Side-chain changes in a minibinder against Immunity protein 50

The target was Immunity protein 50 from Sphingomonadales.

Target sequence: MSGEKHPKLENVDLDTSYVLGVIYDDVSLTLEMDFHLLEGHPRFEHTDAEEGCYRKGFIRFSDMEDLRLKKTRAADSADLDLSVIESATLDGEYFHMLGGWGEIELTASSIRIAID

Starting binder sequence: SIDELRKEAVEKVVNASEEEVPGLVKDFVQKMFAAGGAGKILEQSIDLYYDVLEKYFEKYGDPEKAEKAALLALKVFSKYAQEEIAKLRAQ

Here is the predicted structure of the unmutated complex.
Amino acid sequence: MSGEKHPKLENVDLDTSYVLGVIYDDVSLTLEMDFHLLEGHPRFEHTDAEEGCYRKGFIRFSDMEDLRLKKTRAADSADLDLSVIESATLDGEYFHMLGGWGEIELTASSIRIAID
Amino acid sequence: SIDELRKEAVEKVVNASEEEVPGLVKDFVQKMFAAGGAGKILEQSIDLYYDVLEKYFEKYGDPEKAEKAALLALKVFSKYAQEEIAKLRAQ
């Protein structure tokens, strides 16, 4: 488990994906995503778009521990694109993401990823 | 403006009992949607979380309680924003 890449993220580049929404309830944190698909992904389609192939979906974390949400200084900027991901790591049950809006850090024993 | 509505709600939330918080956030979400803010859900959820976190910590000095208050606000926002979207899609 630890150190292995999540199977659903094979040929997905999270660092160039986008966060479209954050939904929290007592049982889960859901990141609505626009996933950047790389060649080799089952849903990949060649496109004339310079940016590449994108597909909407979500990452849902359940049974979380040590959930931390931190605001970055840049989150106050009027020019800040809140959807942009600067870095994202999913390593076993550990997730860390730094983006334009701030930072998410958590451990979750149940991680569900869906790509439309 | 939706930003002014959020700031008013945050002031009420940080001065309210935990029991009162859900109603205050629900009211903000309903006003936000009435002002045409369906396209601002990500922005406003993040801003609400941080505003509550900062103002609660500023007022009470307890980082753990400030985080719990901010998470409660985010939870209630998420719930009622999803309800408002469902209403729009059902029309």
């Amino acid at each position: 488990m630890s150190g292995e890449k999540h199977p659903k993220l094979e040929n997905v580049d999270l660092d160039t994906s986008y966060v479209l929404g954050v939904i929290y309830d007592d049982v889960s944190l859901t990141l609505e995503m626009d996933f950047h698909l790389l060649e080799g992904h089952p849903r990949f389609e060649h496109t004339d778009a310079e940016e590449g192939c994108y597909r909407k979906g979500f990452i849902r974390f359940s049974d979380m521990e040590d959930l931390r949400l931190k605001k970055t200084r840049a989150a106050d900027s009027a020019d800040l694109d809140l959807s942009v991901i600067e870095s994202a790591t999913l390593d076993g049950e550990y997730f860390h993401m730094l983006g334009g809006w701030g930072e998410i850090e958590l451990t979750a024993s149940s991680i569900r990823i869906a790509i439309d | 403006s939706i930003d002014e509505l959020r700031k008013e709600a945050v002031e009420k939330v940080v001065n309210a009992s935990e029991e009162e918080v859900p109603g205050l956030v629900k009211d903000f979400v309903q006003k936000m949607f009435a002002a045409g803010g369906a396209g601002k859900i990500l922005e406003q959820s993040i801003d609400l979380y941080y505003d509550v976190l900062e103002k609660y910590f500023e007022k009470y000095g307890d980082p753990e309680k400030a985080e719990k208050a901010a998470l409660l606000a985010l939870k209630v926002f998420s719930k009622y924003a999803q309800e408002e979207i469902a209403k729009l899609r059902a029309q």

Every structure and every effect on binding described here came from computation, and none was measured.

The first variant put asparagine in place of the binder's Ser78, in helix 4. The starting design had no reliably modelled position on the target, so the serine had no assignable contacts. The variant was predicted to bind worse. Its placement was also uncertain, and the start remained the running best.

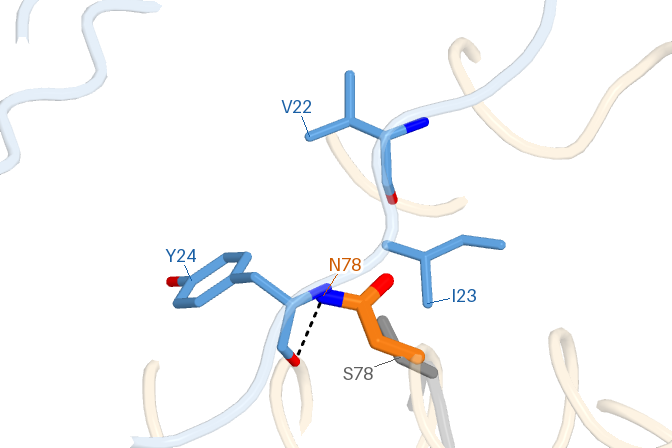
Asparagine in place of binder Ser78, with the old side chain gray, the new one orange, and target residues Val22, Ile23 and Tyr24 blue. In every panel, a dashed line is a polar contact in that particular model; some don't hold up in repeat predictions, and the text doesn't count them.

Tyrosine was tried in place of Ile46, in the binder's helix 3, whose partners were likewise unknown. Predicted affinity was lower. No dependable complex emerged to show how the larger ring was accommodated.

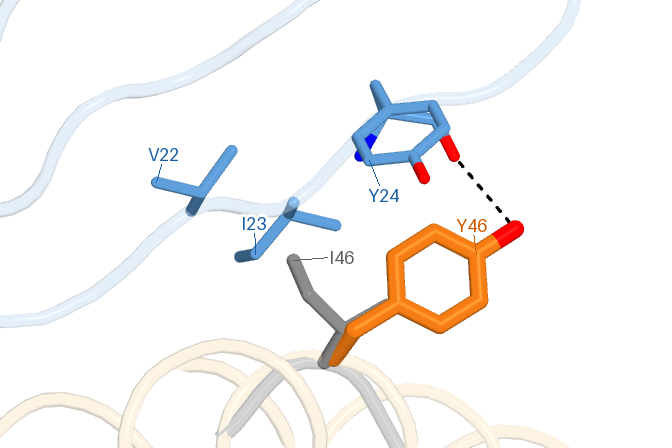
Tyrosine in place of Ile46 near target Val22, Ile23 and Tyr24, with the old binder overlaid on the new pose.

Asparagine in place of Leu42 made another helix 3 position with undefined contacts polar. This variant was predicted to bind worse than the start, and its docking was too uncertain to suggest why.

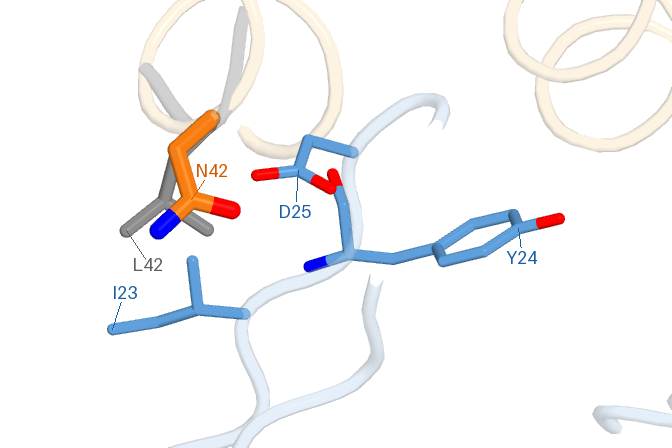
Asparagine in place of Leu42 near target Ile23, Tyr24 and Asp25, with the old binder overlaid on the new pose.

Phenylalanine in place of Tyr49 removed a hydroxyl from helix 3, again with no known partner. Predicted affinity fell. The binder still lacked a settled position, so the hydroxyl's role could not be read.

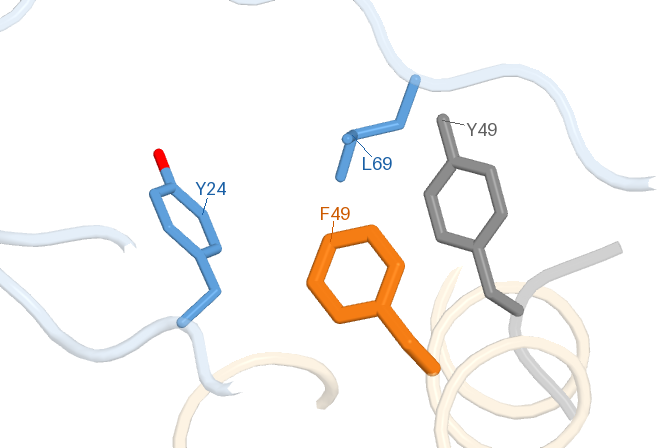
Phenylalanine in place of Tyr49, with target Tyr24 and Leu69.

Arginine in place of Lys75, a helix 4 residue whose contacts were also unresolved, preserved the positive charge. The variant was predicted to bind worse, with no trustworthy structure to explain it.

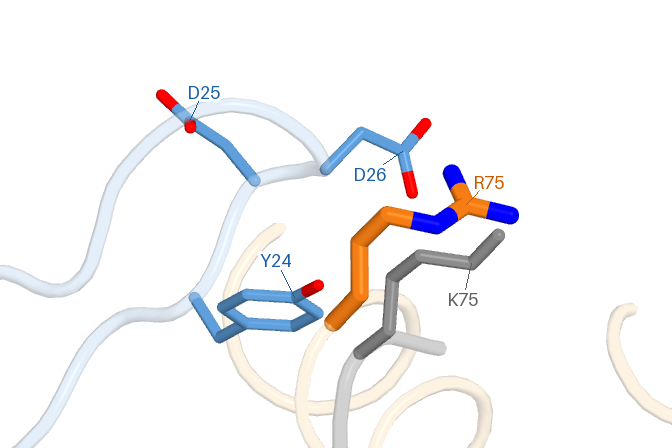
Arginine in place of Lys75, with target Tyr24, Asp25 and Asp26.

Glutamate in place of Leu53 put a charge on helix 3, where the leucine had no identifiable partner. Predicted affinity was higher, and this variant became the running best. The binder now took a defined position, yet Glu53 made no consistent contact with the target. The benefit may have been indirect, since the contacts did not explain it.

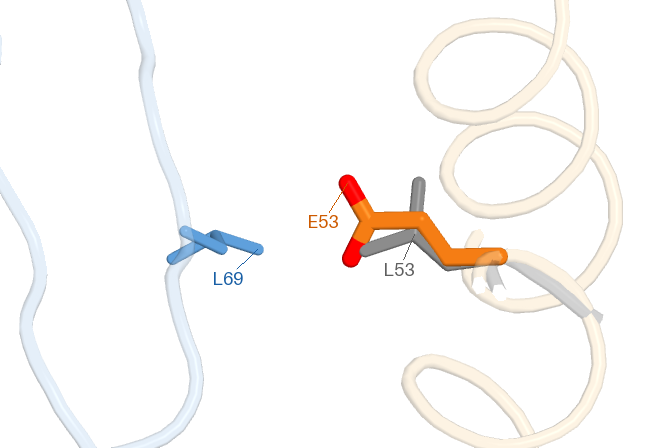
Glutamate in place of Leu53, with target Leu69.

Next came phenylalanine in place of Tyr50, in helix 3. The tyrosine lay against the target's strand residues Leu69, Lys70 and Lys71, and hydrogen-bonded to the backbone of both lysines. The variant was predicted to bind better, and the change was kept. Phe50 gave up the hydrogen bonds, retained the packing and also met the target's Trp101. A wholly nonpolar ring probably suited this site, as a buried hydroxyl's bonds do not always repay the cost of shedding water.

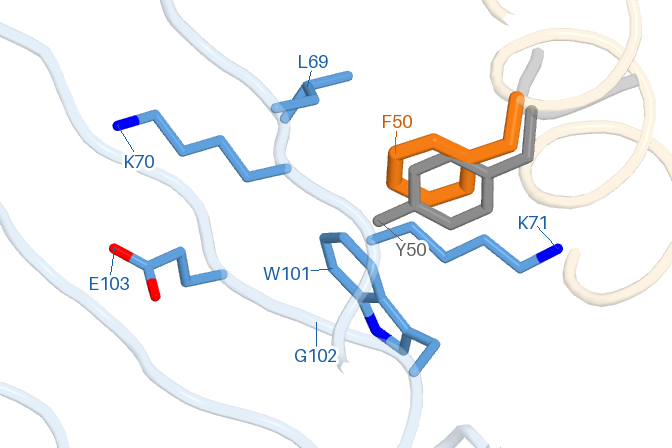
Phenylalanine in place of Tyr50, with target residues including Leu69, Lys70, Lys71 and Trp101.

Valine was put in place of Leu42, which in the running best nestled against the target's strand residues Leu20 and Gly21 and loop residues Leu82 and Ser83. Predicted affinity was far lower, and the binder could no longer be placed reliably. Valine is nonpolar but shorter and branched next to the backbone, which suggested that leucine's reach and shape mattered.

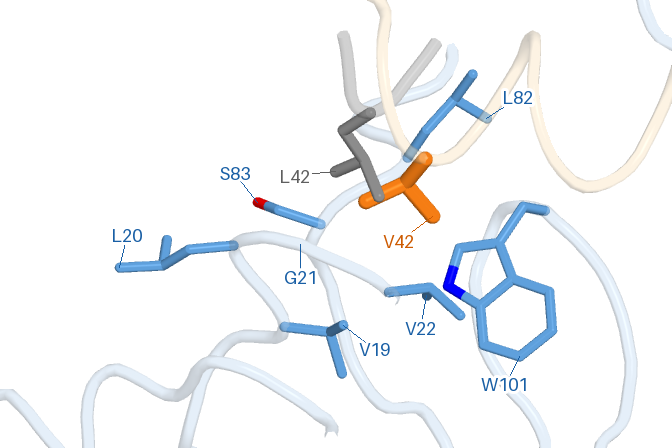
Valine in place of Leu42, with target residues including Leu20, Gly21, Leu82 and Ser83.

Lysine in place of Leu42 offered that same strand-and-loop patch a long, charged side chain. The variant was predicted to bind worse. The binder docked differently, with Lys42 against the target's Ile23 and Glu32 and forming a salt bridge to the latter. The ion pair apparently did not make up for the leucine's nonpolar fit.

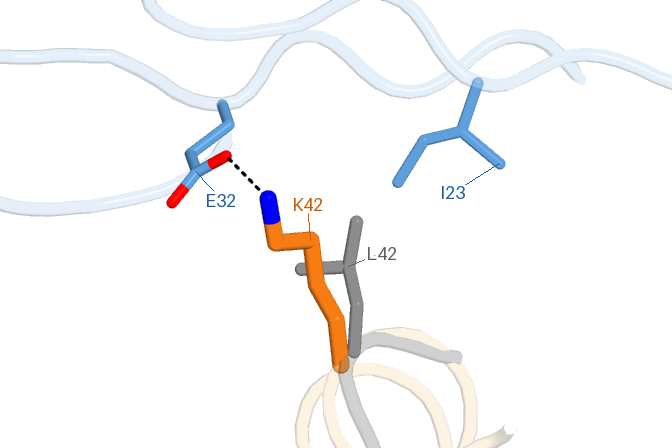
Lysine in place of Leu42 near target Ile23 and Glu32, with the old binder overlaid on the new pose.

Isoleucine was tried in place of Ser78, which now touched the target's Ile23 and hydrogen-bonded to the backbone of its Tyr24. Predicted affinity dropped sharply, and no dependable arrangement remained. Isoleucine lacks a hydroxyl and was probably too bulky for so close an approach to the strand.

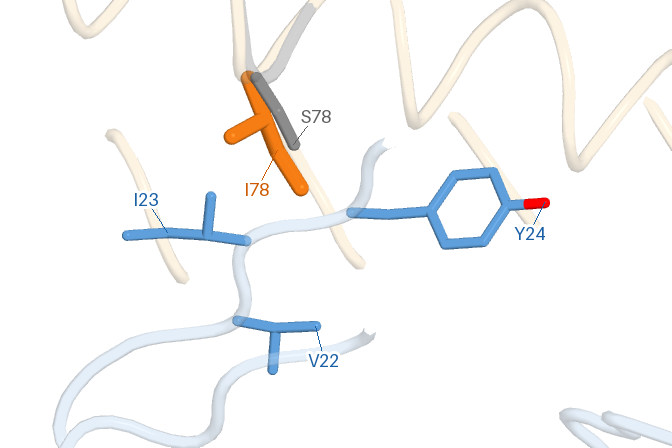
Isoleucine in place of Ser78 near target Val22, Ile23 and Tyr24, with the variant overlaid on the earlier pose.

Isoleucine in place of Val21 enlarged a residue in the binder's helix 2 that had no regular contact with the target. Predicted affinity was essentially unchanged, and the change was not kept. Ile21 also stayed off the interface, presumably leaving the extra carbon little to affect.

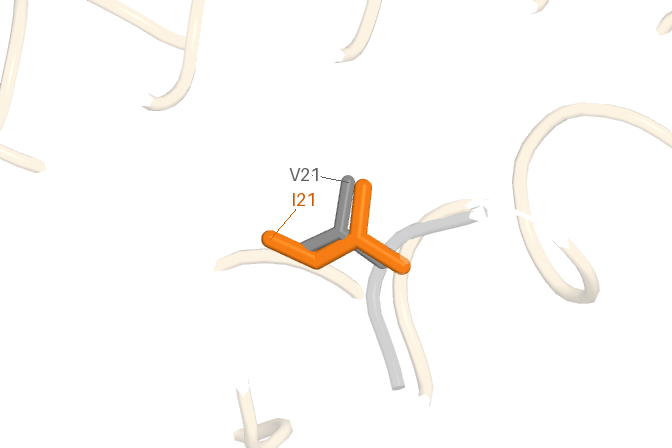
Isoleucine in place of binder Val21, with no target residue near enough to draw.

Lysine was put in place of Ile85, a helix 4 residue with no persistent target partner. This variant was predicted to bind better and became the running best. Lys85 formed a salt bridge with the target's strand residue Glu32. Its length and positive charge likely recruited a group that isoleucine could not use.

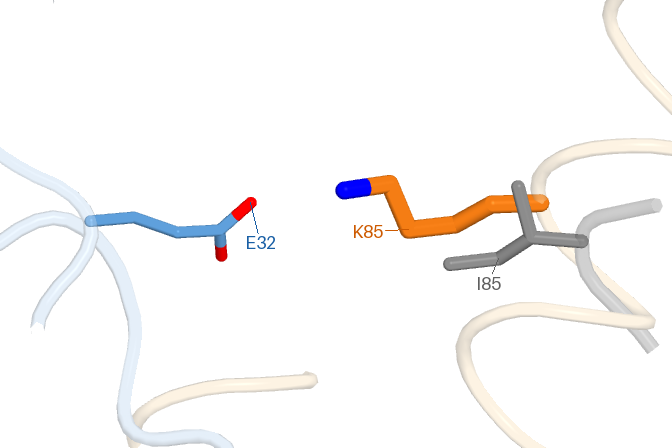
Lysine in place of Ile85, with target Glu32.

Threonine in place of Ser78 added a methyl group where the serine met the target's Ile23 and the Tyr24 backbone. The variant was predicted to bind far worse. Thr78 still touched Ile23, but lost the hydrogen bond despite having a hydroxyl. Binder Leu42 also parted from target Leu20, and the salt bridge from binder Lys85 to Glu32 disappeared. Together with the asparagine and isoleucine results, this suggested that there was little room for anything larger than serine.

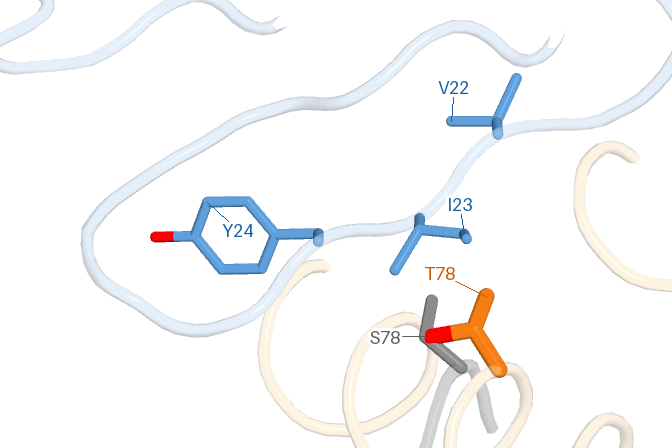
Threonine in place of Ser78, with target Val22, Ile23 and Tyr24.

Valine in place of Tyr49 removed a ring that rested on the target's Leu69. Predicted affinity was lower. Val49 only grazed Leu69, although the binder's Leu71 gained contact with the target's Leu67. Lost packing was a plausible cause, but phenylalanine had also fared worse in the starting design, so a ring alone may not have been enough.

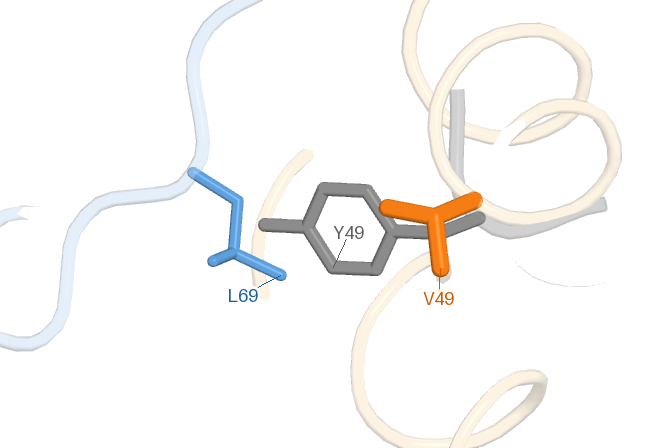
Valine in place of Tyr49, with target Leu69.

Tryptophan was tried in place of the binder's Gln82, in helix 4, which lay against the target's Ile23. The variant was predicted to bind worse. Trp82 kept that contact and reached the target's Glu32 as well. A bulky ring may have been a poor neighbour for a carboxylate, which favors water or a positive partner.

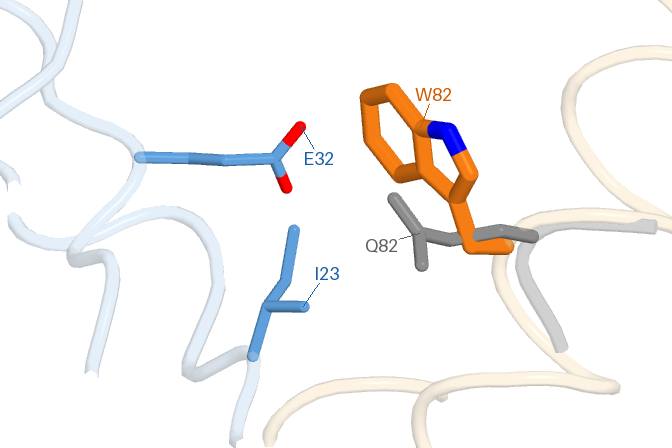
Tryptophan in place of Gln82, with target Ile23 and Glu32.

Threonine in place of Ser45 added a methyl group to a helix 3 residue that just brushed the target's Val22. Predicted affinity rose, and the change was carried forward. Thr45 touched Val22 just as lightly, so the contacts left the gain unexplained.

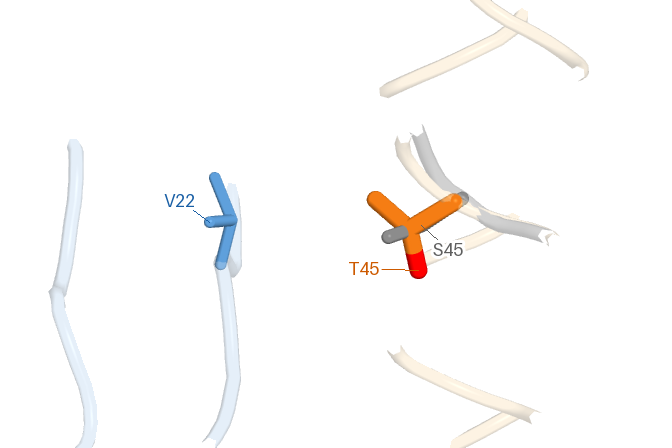
Threonine in place of Ser45, with target Val22.

Serine in place of Leu42 put a small polar group where leucine met the target's Leu20, Gly21, Leu82 and Ser83. Predicted affinity was much lower. The binder adopted another orientation, with Ser42 hydrogen-bonded to the target's Glu32. Like the other replacements here, this pointed to leucine as a nonpolar anchor that helped position the binder.

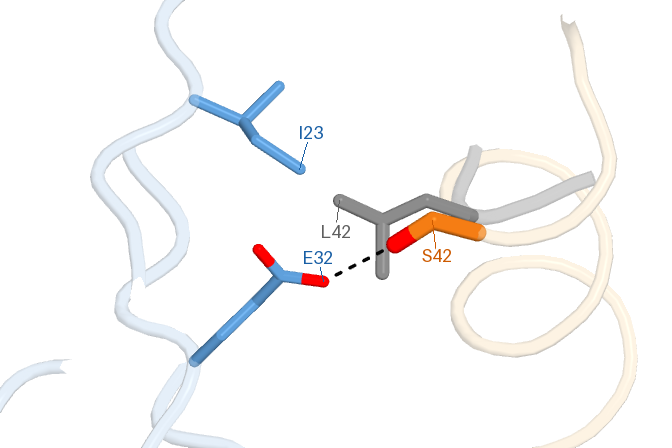
Serine in place of Leu42 near target Ile23 and Glu32, with the old binder overlaid on the new pose.

Leucine was put in place of Asp47, in helix 3, which made only glancing contact with the target's Ser77. The variant was predicted to bind better and became the running best. Leu47 settled against the target's loop residues Ala75 and Asp76, while binder Ile46 gained contact with target Leu82. Closer packing probably helped, as may the removal of a negative charge near Asp76.

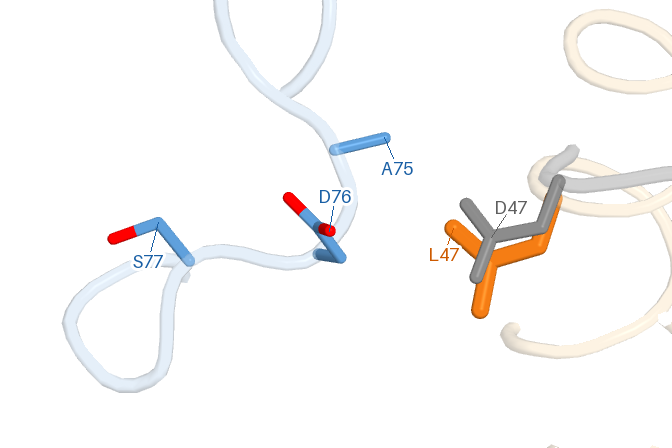
Leucine in place of Asp47, with target Ala75, Asp76 and Ser77.

The best design overall carried Thr45, Leu47, Phe50, Glu53 and Lys85. It was predicted to bind far better than the start, with a confidently modelled interface.

Final binder sequence: SIDELRKEAVEKVVNASEEEVPGLVKDFVQKMFAAGGAGKILEQTILLYFDVEEKYFEKYGDPEKAEKAALLALKVFSKYAQEEKAKLRAQ

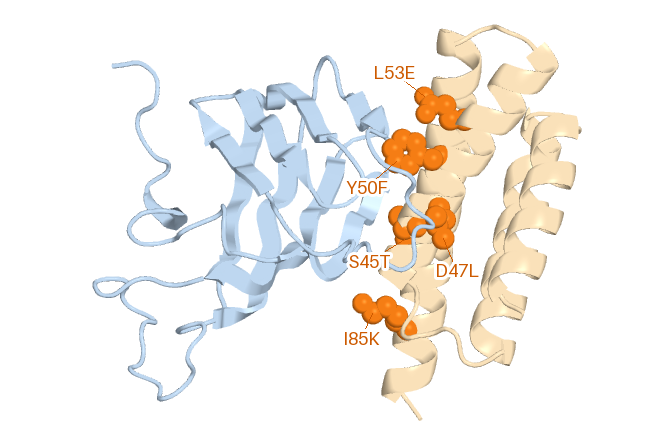
The final complex, with the target pale blue, the binder pale orange and the side chains that differ from the start as orange spheres.

For this target, the predictions favored a largely nonpolar face on the binder's helix 3. Leucine at 42 fitted against the target's Leu20, Gly21, Leu82 and Ser83, and leucine at 47 against its Ala75 and Asp76. Tyrosine at 49 and phenylalanine at 50 covered the strand around target Leu69, with Phe50 and Ile46 both reaching target Trp101. Threonine at 45 and glutamate at 53 were preferred for reasons the contacts did not reveal.

On helix 4, the predictions favored a small serine at 78, bonded to the backbone of target Tyr24, glutamine over tryptophan at 82, and lysine at 85 paired with target Glu32. Binder Lys75 formed a salt bridge with target Asp26. Binder Leu71 and Leu74 lay on target Tyr24, Glu43 touched target Leu82, and Glu54 paired with target Lys71, though these positions were never varied. The changes most clearly disfavored were enlarging Ser78, even by a methyl group, and making Leu42 shorter, polar or charged.